User: The target is a MerR HTH family regulatory protein from Desulfosporosinus, possibly just one domain of it: MREFDSQVMYTAGDVALLINRSRQTILAWDALSDFWEQEHGVRFTPKPVRDNGQRLYSKTQVREIKKFVDSKKSGIMAKAKREMEEKKKGKMSKENKQNWALDRK

The starting binder is a 118-residue nanobody: QVQLVETGGGLVQAGGSLRLSCATSGFTSRYSIQGWYRQAPGKERELVASIIPGDRTNYADSVKGRFTISRDNAKNTISLEMNSLKPDDTAVYYCNIDILSRGGEENWGQGTQVTVSS

Where do they meet?

Reply: All structures and binding changes here come from computation, not experiment. The nanobody covers a largely helical site. Binder Tyr31, Ile33, Ile52, Pro53 and Leu100 gather around target Leu18. Charges flank this hydrophobic patch: binder Arg56 pairs with target Asp14, and binder Asp98 and Glu106 with target Lys59 and Arg63. Binder Ser50 and Tyr37 hydrogen-bond to target Tyr10 and Lys59, respectively. Each candidate is compared with the parent, the best design so far.

User: What happens with p.Pro53Tyr and p.Arg102Pro in the binder?

Reply: The pair is predicted to boost binding and becomes the parent. In CDR2, Pro53 rests against target Leu18, whereas Tyr53 only grazes target Leu17. In CDR3, Pro102 meets target Asp70, where arginine has no lasting partner. Binder Arg30 also gains hydrogen bonds to target Asn20 and the Leu17 backbone, while binder Glu106 loses its salt bridge to target Arg63. This candidate alone cannot apportion the credit.

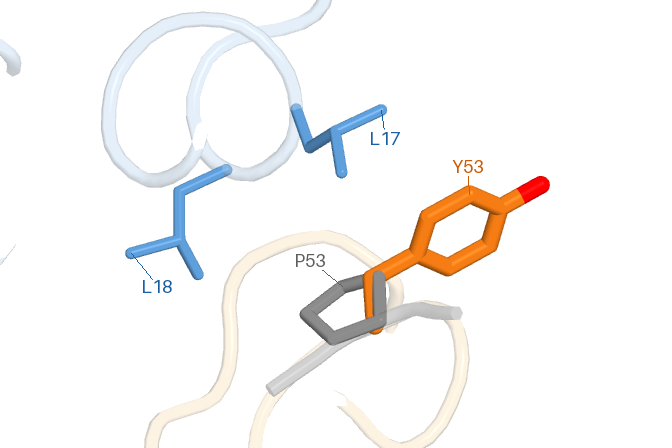
Binder p.Pro53Tyr beside target Leu17 and Leu18, with the old side chain gray, the new one orange and target residues blue. The close-ups each come from a single predicted structure, whose polar contacts are dashed; the text goes by what most predictions agree on, which may be fewer bonds.

User: What about reversing one of those, with p.Pro102Arg?

Reply: Predicted binding is about the same, so the parent stays. The contact with target Asp70 goes, and binder Glu106 regains its bridge to target Arg63. Since proline seems dispensable here, the earlier gain probably comes from position 53.

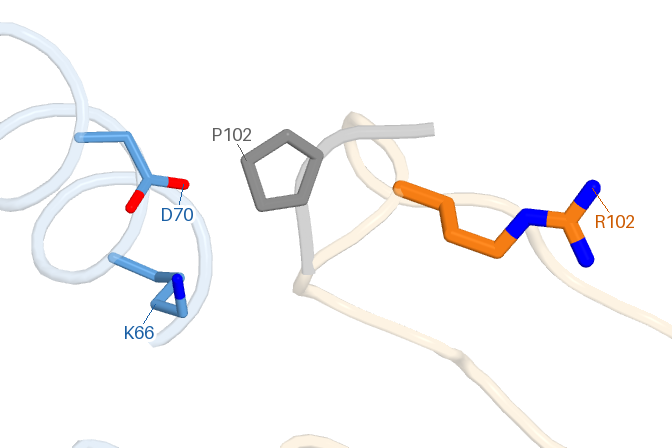
Binder p.Pro102Arg with target Lys66 and Asp70.

User: How does p.Tyr53Glu fare?

Reply: It is predicted to be harmless but no better, and Tyr53 remains. Glutamate also just brushes target Leu17, and binder Arg30 loses its hydrogen bonds at no apparent cost. With such different side chains tolerated, removing the rigid proline may matter more than what replaces it.

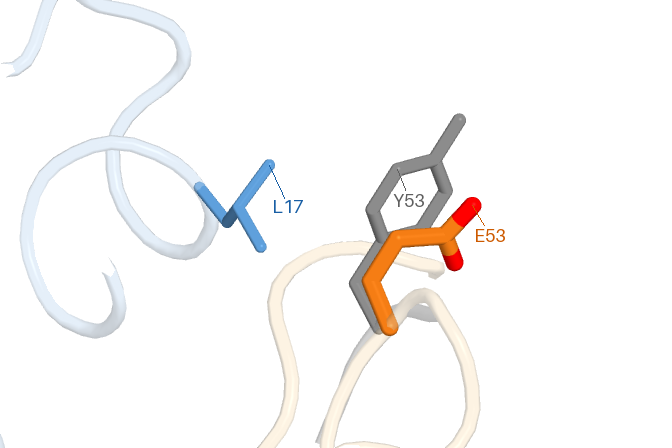
Binder p.Tyr53Glu near target Leu17.

User: And p.Ile99Lys, in CDR3?

Reply: This mutation is expected to enhance affinity, and it joins the parent. Neither side chain touches the target consistently, but its neighbors gain contacts: Leu100 reaches target Val62, and the Ser101 backbone hydrogen-bonds to target Arg63. Binder Tyr31 also takes over from Arg30 against target Asn20. The benefit looks indirect, perhaps because a water-friendly lysine lets the loop settle differently.

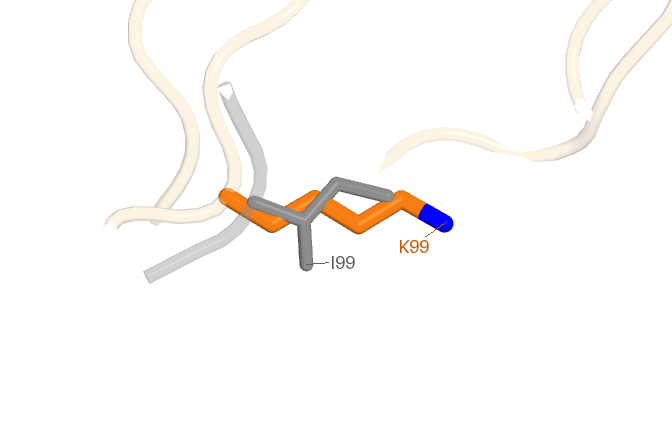
Binder p.Ile99Lys, with no target residue near enough to draw.

User: What do p.Arg30Gln and p.Ser50Leu do together?

Reply: They are predicted to diminish binding and are dropped. Gln30, in CDR1, loses arginine's faint contact with target Leu17 and Asn20. Leu50, in CDR2, trades serine's hydrogen bond to target Tyr10 for nonpolar contact with target Met1 and Val8. The nanobody shifts, parting its Tyr37 from target Lys59. Losing the small hydroxyl side chain is a plausible cause, though neither mutation is isolated.

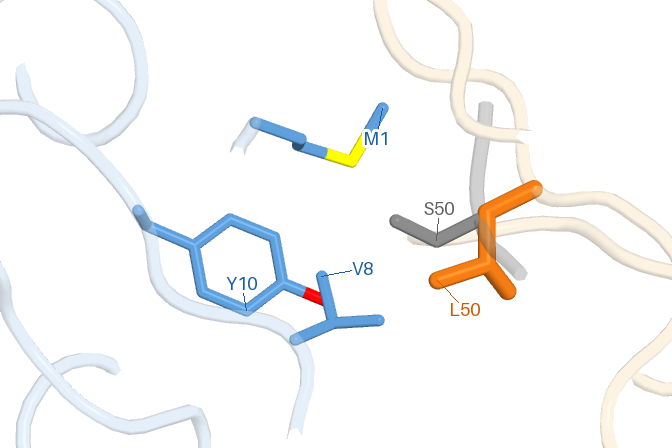
Binder p.Ser50Leu with target Met1, Val8 and Tyr10.

User: How about p.Ile33Met with p.Arg56His?

Reply: That gives a large predicted loss, so the parent stands. Met33, in CDR1, keeps isoleucine's target partners, Tyr10, Leu18 and Lys59. His56, in CDR2, still lies against target Leu17, but this mostly uncharged side chain offers target Asp14 a hydrogen bond in place of a salt bridge. Binder Leu100 also leaves target Val62 and Arg63. Either altered shape or lost charge could be responsible.

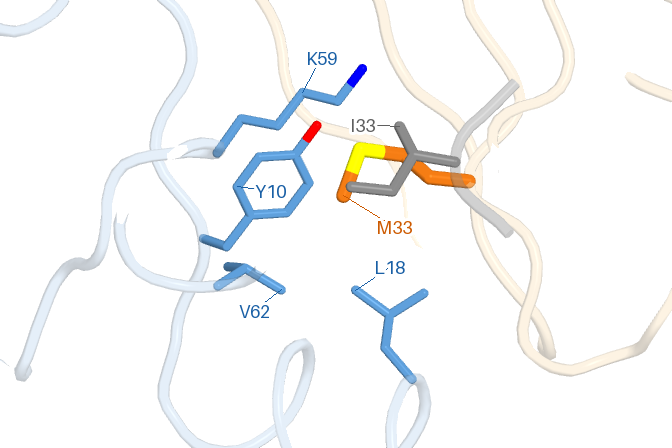
Binder p.Ile33Met among target Tyr10, Leu18, Lys59 and Val62.

User: What does p.Ile52Tyr do?

Reply: By the model, this candidate is far less likely to bind. Ile52, in CDR2, fits against target Asp14 and Leu18. Tyrosine keeps both and adds target Tyr10, but the nanobody moves, breaking the hydrogen bonds from its Tyr37 and Ser50. The ring may be too bulky for the original fit, and new framework contacts with target Phe4 and Asp5 apparently do not compensate.

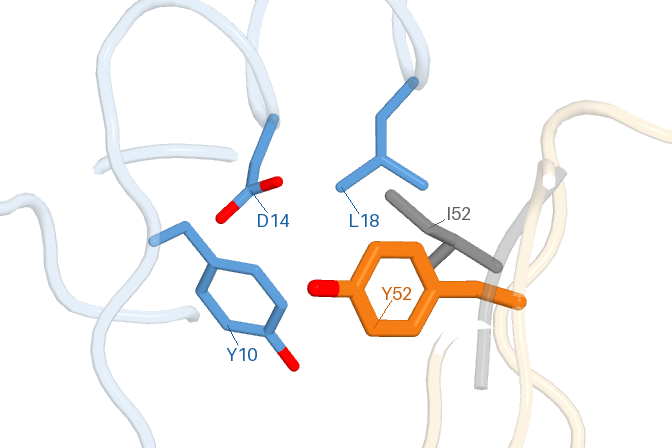
Binder p.Ile52Tyr beside target Tyr10, Asp14 and Leu18.

User: And p.Leu100Glu?

Reply: It is expected to reduce affinity sharply. Leu100, in CDR3, nestles among target Leu18, Val62, Arg63 and Lys66, while the variant cannot be placed reliably. Two basic neighbors might seem to invite an acid, but arginine and lysine also have long hydrocarbon stems, which probably help form a greasy pocket.

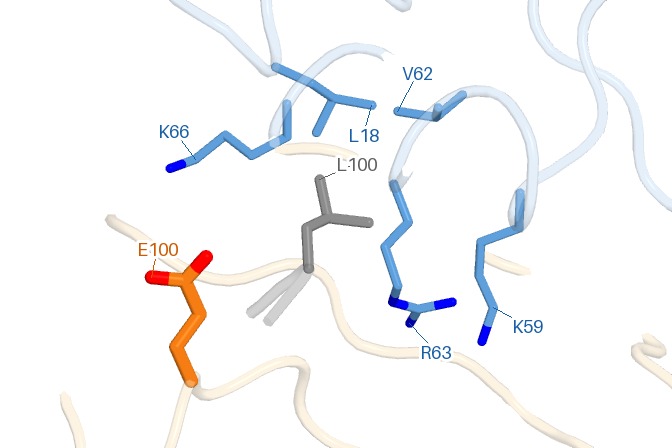
Binder p.Leu100Glu overlaid on the parent's pose, with target Leu18, Lys59, Val62, Arg63 and Lys66.

User: What comes of p.Tyr31Ile plus p.Pro102Arg?

Reply: The combination is predicted to be harmful and is not kept. In CDR1, Tyr31 spans target Leu18 and Asn20, but the shorter isoleucine reaches only Leu18. Arg102 loses proline's light touch on target Arg63. Because p.Pro102Arg is neutral in an earlier parent, the missing tyrosine is the likelier cause.

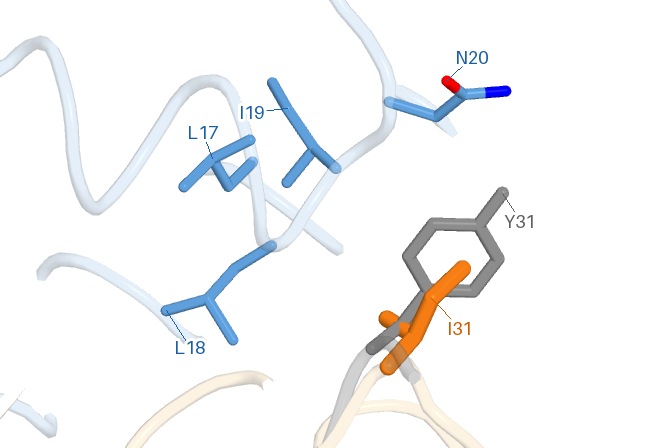
Binder p.Tyr31Ile with target Leu17, Leu18, Ile19 and Asn20.

User: What about p.Arg30Gly and p.Ile52Leu?

Reply: Together they are predicted to diminish binding greatly. Gly30 gives up marginal contacts, and Leu52 keeps target Leu18 but exchanges Asp14 for Tyr10. The nanobody slips, again losing the hydrogen bonds from its Tyr37 and Ser50. The resemblance to p.Ile52Tyr suggests that isoleucine's shape matters, although glycine could also loosen CDR1.

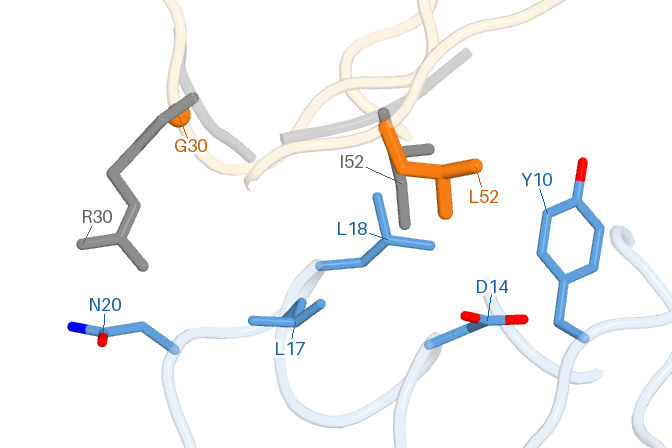
Binder p.Ile52Leu and p.Arg30Gly with target Tyr10, Asp14, Leu17, Leu18 and Asn20.

User: And p.Ile52Glu with p.Arg56Trp?

Reply: A steep loss is predicted, with no trustworthy arrangement of the complex. In the parent, both positions contact target Asp14. Glutamate would put a like charge beside it, while tryptophan would remove the salt bridge. Either could contribute, but that is chemical inference.

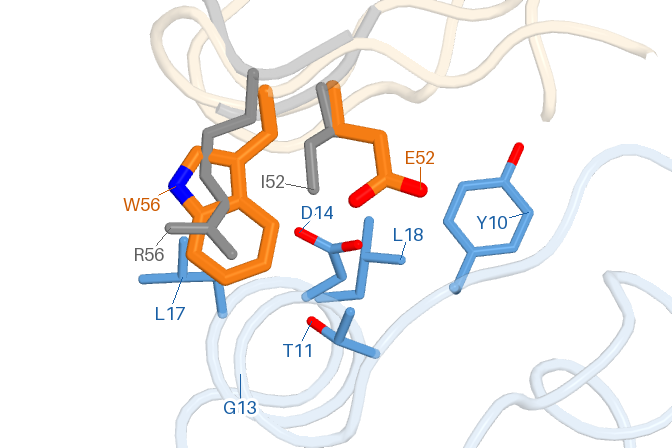
Binder p.Arg56Trp and p.Ile52Glu overlaid on the parent's pose, near target residues including Asp14, Leu17 and Leu18.

User: How do p.Tyr31Phe and p.Leu100Thr fare?

Reply: This candidate is much less likely to bind, by the model, and its position on the target is uncertain. Phenylalanine retains the ring that meets target Leu18 and Asn20 in the parent, whereas threonine is shorter and more polar than leucine. Poor filling of the pocket by target Val62 seems the stronger explanation, though the lost tyrosine hydroxyl may count too.

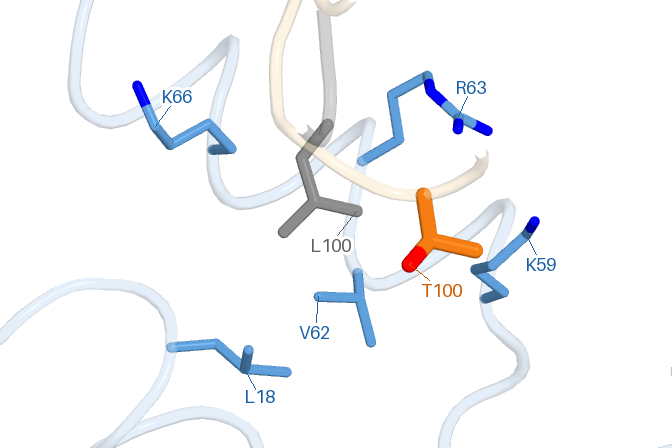
Binder p.Leu100Thr overlaid on the parent's pose, with target Leu18, Lys59, Val62, Arg63 and Lys66.

User: What does p.Tyr59Lys change?

Reply: Expected affinity hardly moves, and the parent is retained. Both side chains at this CDR2 position merely skim target Gln7 and Val8, so the new charge probably stays in water at the rim.

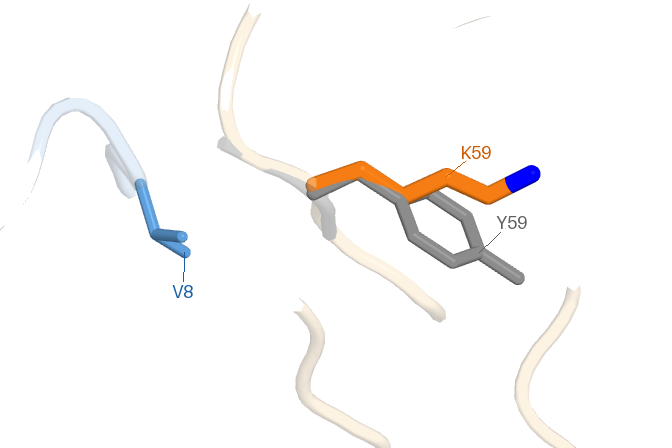
Binder p.Tyr59Lys near target Val8.

User: And p.Ser50Phe?

Reply: It is predicted to be very harmful. Phenylalanine presses against target Val8 and Tyr10 but cannot make serine's hydrogen bond to the latter. Binder Asn58 also loses its hold on target Tyr10 and Asp14, suggesting that the ring crowds a small polar network.

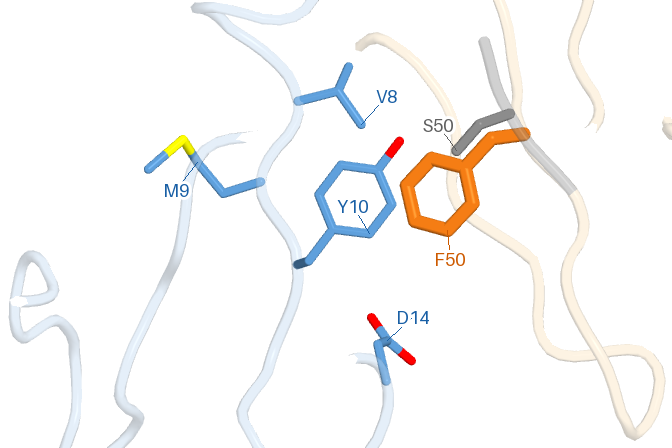
Binder p.Ser50Phe with target Val8, Met9, Tyr10 and Asp14.

User: What about p.Tyr59Phe?

Reply: The prediction is essentially neutral, so tyrosine stays. Phenylalanine keeps the glancing contact with target Val8 and loses that with Gln7. The hydroxyl appears to add little here.

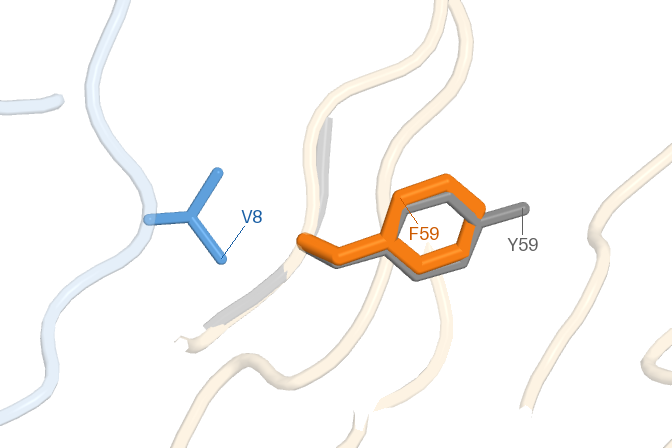
Binder p.Tyr59Phe beside target Val8.

User: How does p.Ile33Leu do?

Reply: It is expected to reduce affinity substantially. Leucine touches the same target Tyr10, Leu18 and Lys59, while binder Leu100 loses contact with target Arg63 and binder Arg56 gains packing against target Asp14. These modest changes do not explain so large an effect. Isoleucine's branching next to the backbone may be important.

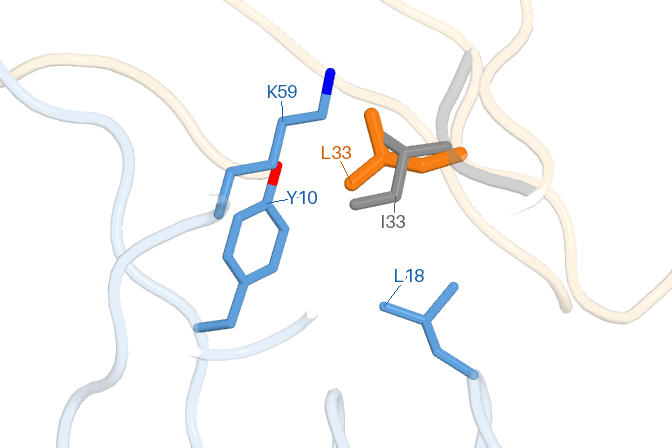
Binder p.Ile33Leu among target Tyr10, Leu18 and Lys59.

User: And p.Ile33Val at the same position?

Reply: This also brings a large predicted loss. Valine keeps that branching and the same partners, but is one carbon smaller. The nanobody repositions, its Tyr37 and Ser50 lose their original hydrogen bonds, and its Leu47 leaves target Val8. Taken with leucine, this suggests that both volume and shape matter.

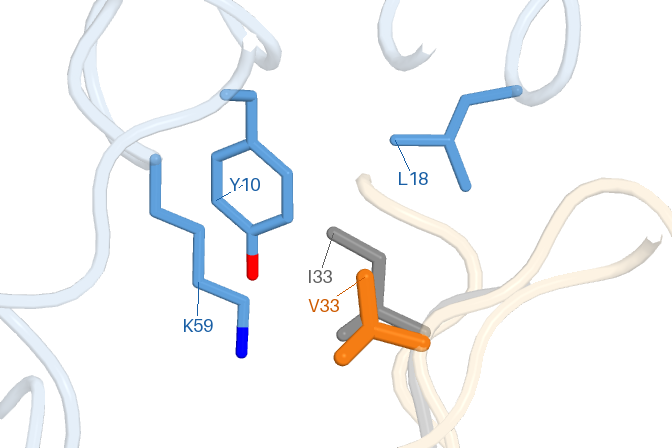
Binder p.Ile33Val with target Tyr10, Leu18 and Lys59.

User: What happens with p.Leu100Ser?

Reply: Serine is predicted to diminish binding severely, and no dependable complex emerges. It is probably too small and polar to replace leucine among target Leu18, Val62, Arg63 and Lys66. Lost hydrophobic contact would fit the glutamate and threonine candidates as well.

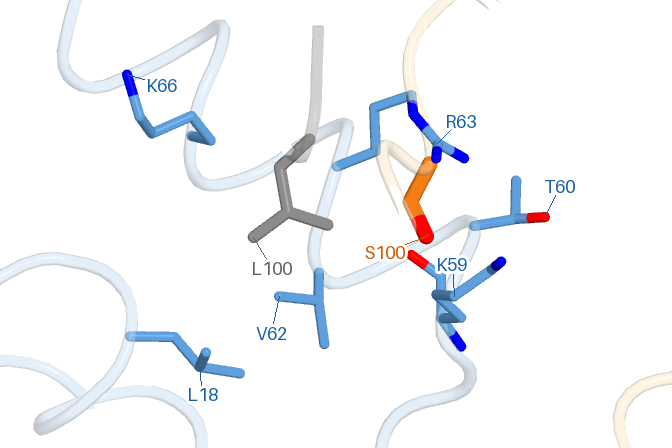
Binder p.Leu100Ser overlaid on the parent's pose, near target residues including Leu18, Val62, Arg63 and Lys66.

User: What about p.Ser50Glu with p.Ser101Glu?

Reply: The predicted loss is large, and neither is kept. Glu50 still hydrogen-bonds to target Tyr10, while Glu101, in CDR3, loses the backbone hydrogen bond to target Arg63. The binder shifts, separating its Tyr37 from target Lys59. Crowding at position 50 would fit the leucine and phenylalanine results, but the two mutations cannot be disentangled.

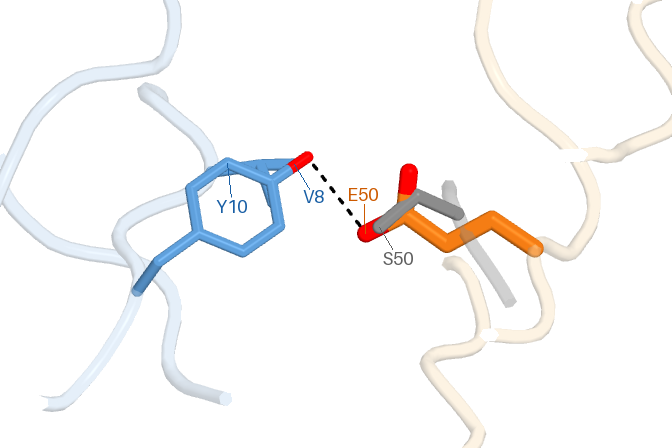
Binder p.Ser50Glu beside target Val8 and Tyr10.

User: Which design is best overall?

Reply: It is the parent carrying p.Pro53Tyr, p.Ile99Lys and p.Arg102Pro, which has a confidently modelled interface and a large predicted gain over the start: QVQLVETGGGLVQAGGSLRLSCATSGFTSRYSIQGWYRQAPGKERELVASIIYGDRTNYADSVKGRFTISRDNAKNTISLEMNSLKPDDTAVYYCNIDKLSPGGEENWGQGTQVTVSS

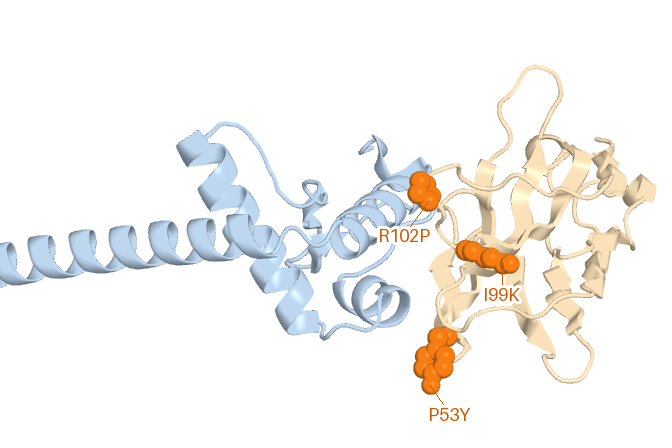
The whole final complex, with the target pale blue, the binder pale orange and side chains that differ from the start as orange spheres.

User: So what does this target want from a binder?

Reply: The predictions favor closely fitted hydrophobic side chains around target Leu18: isoleucine at binder positions 33 and 52, leucine at 100 and probably tyrosine at 31. They also favor a small hydrogen-bonding serine at 50, facing target Tyr10.

Around that core, the best model pairs binder Arg56 and Asn58 with target Asp14, binder Asp98 with target Lys59 and Arg63, and binder Tyr37 with target Lys59, though no candidate isolates their contributions. The predicted gains seem to come indirectly from neighboring loop positions, with lysine at 99 and tyrosine or glutamate replacing proline at 53. Binder positions 59 and 102 tolerate the substitutions tried alone.

The predictions disfavor polar residues at 100, bulk at 50 or 52, and even conservative swaps at 33. Added contacts deserve caution when they come with a shift that breaks the existing hydrogen bonds.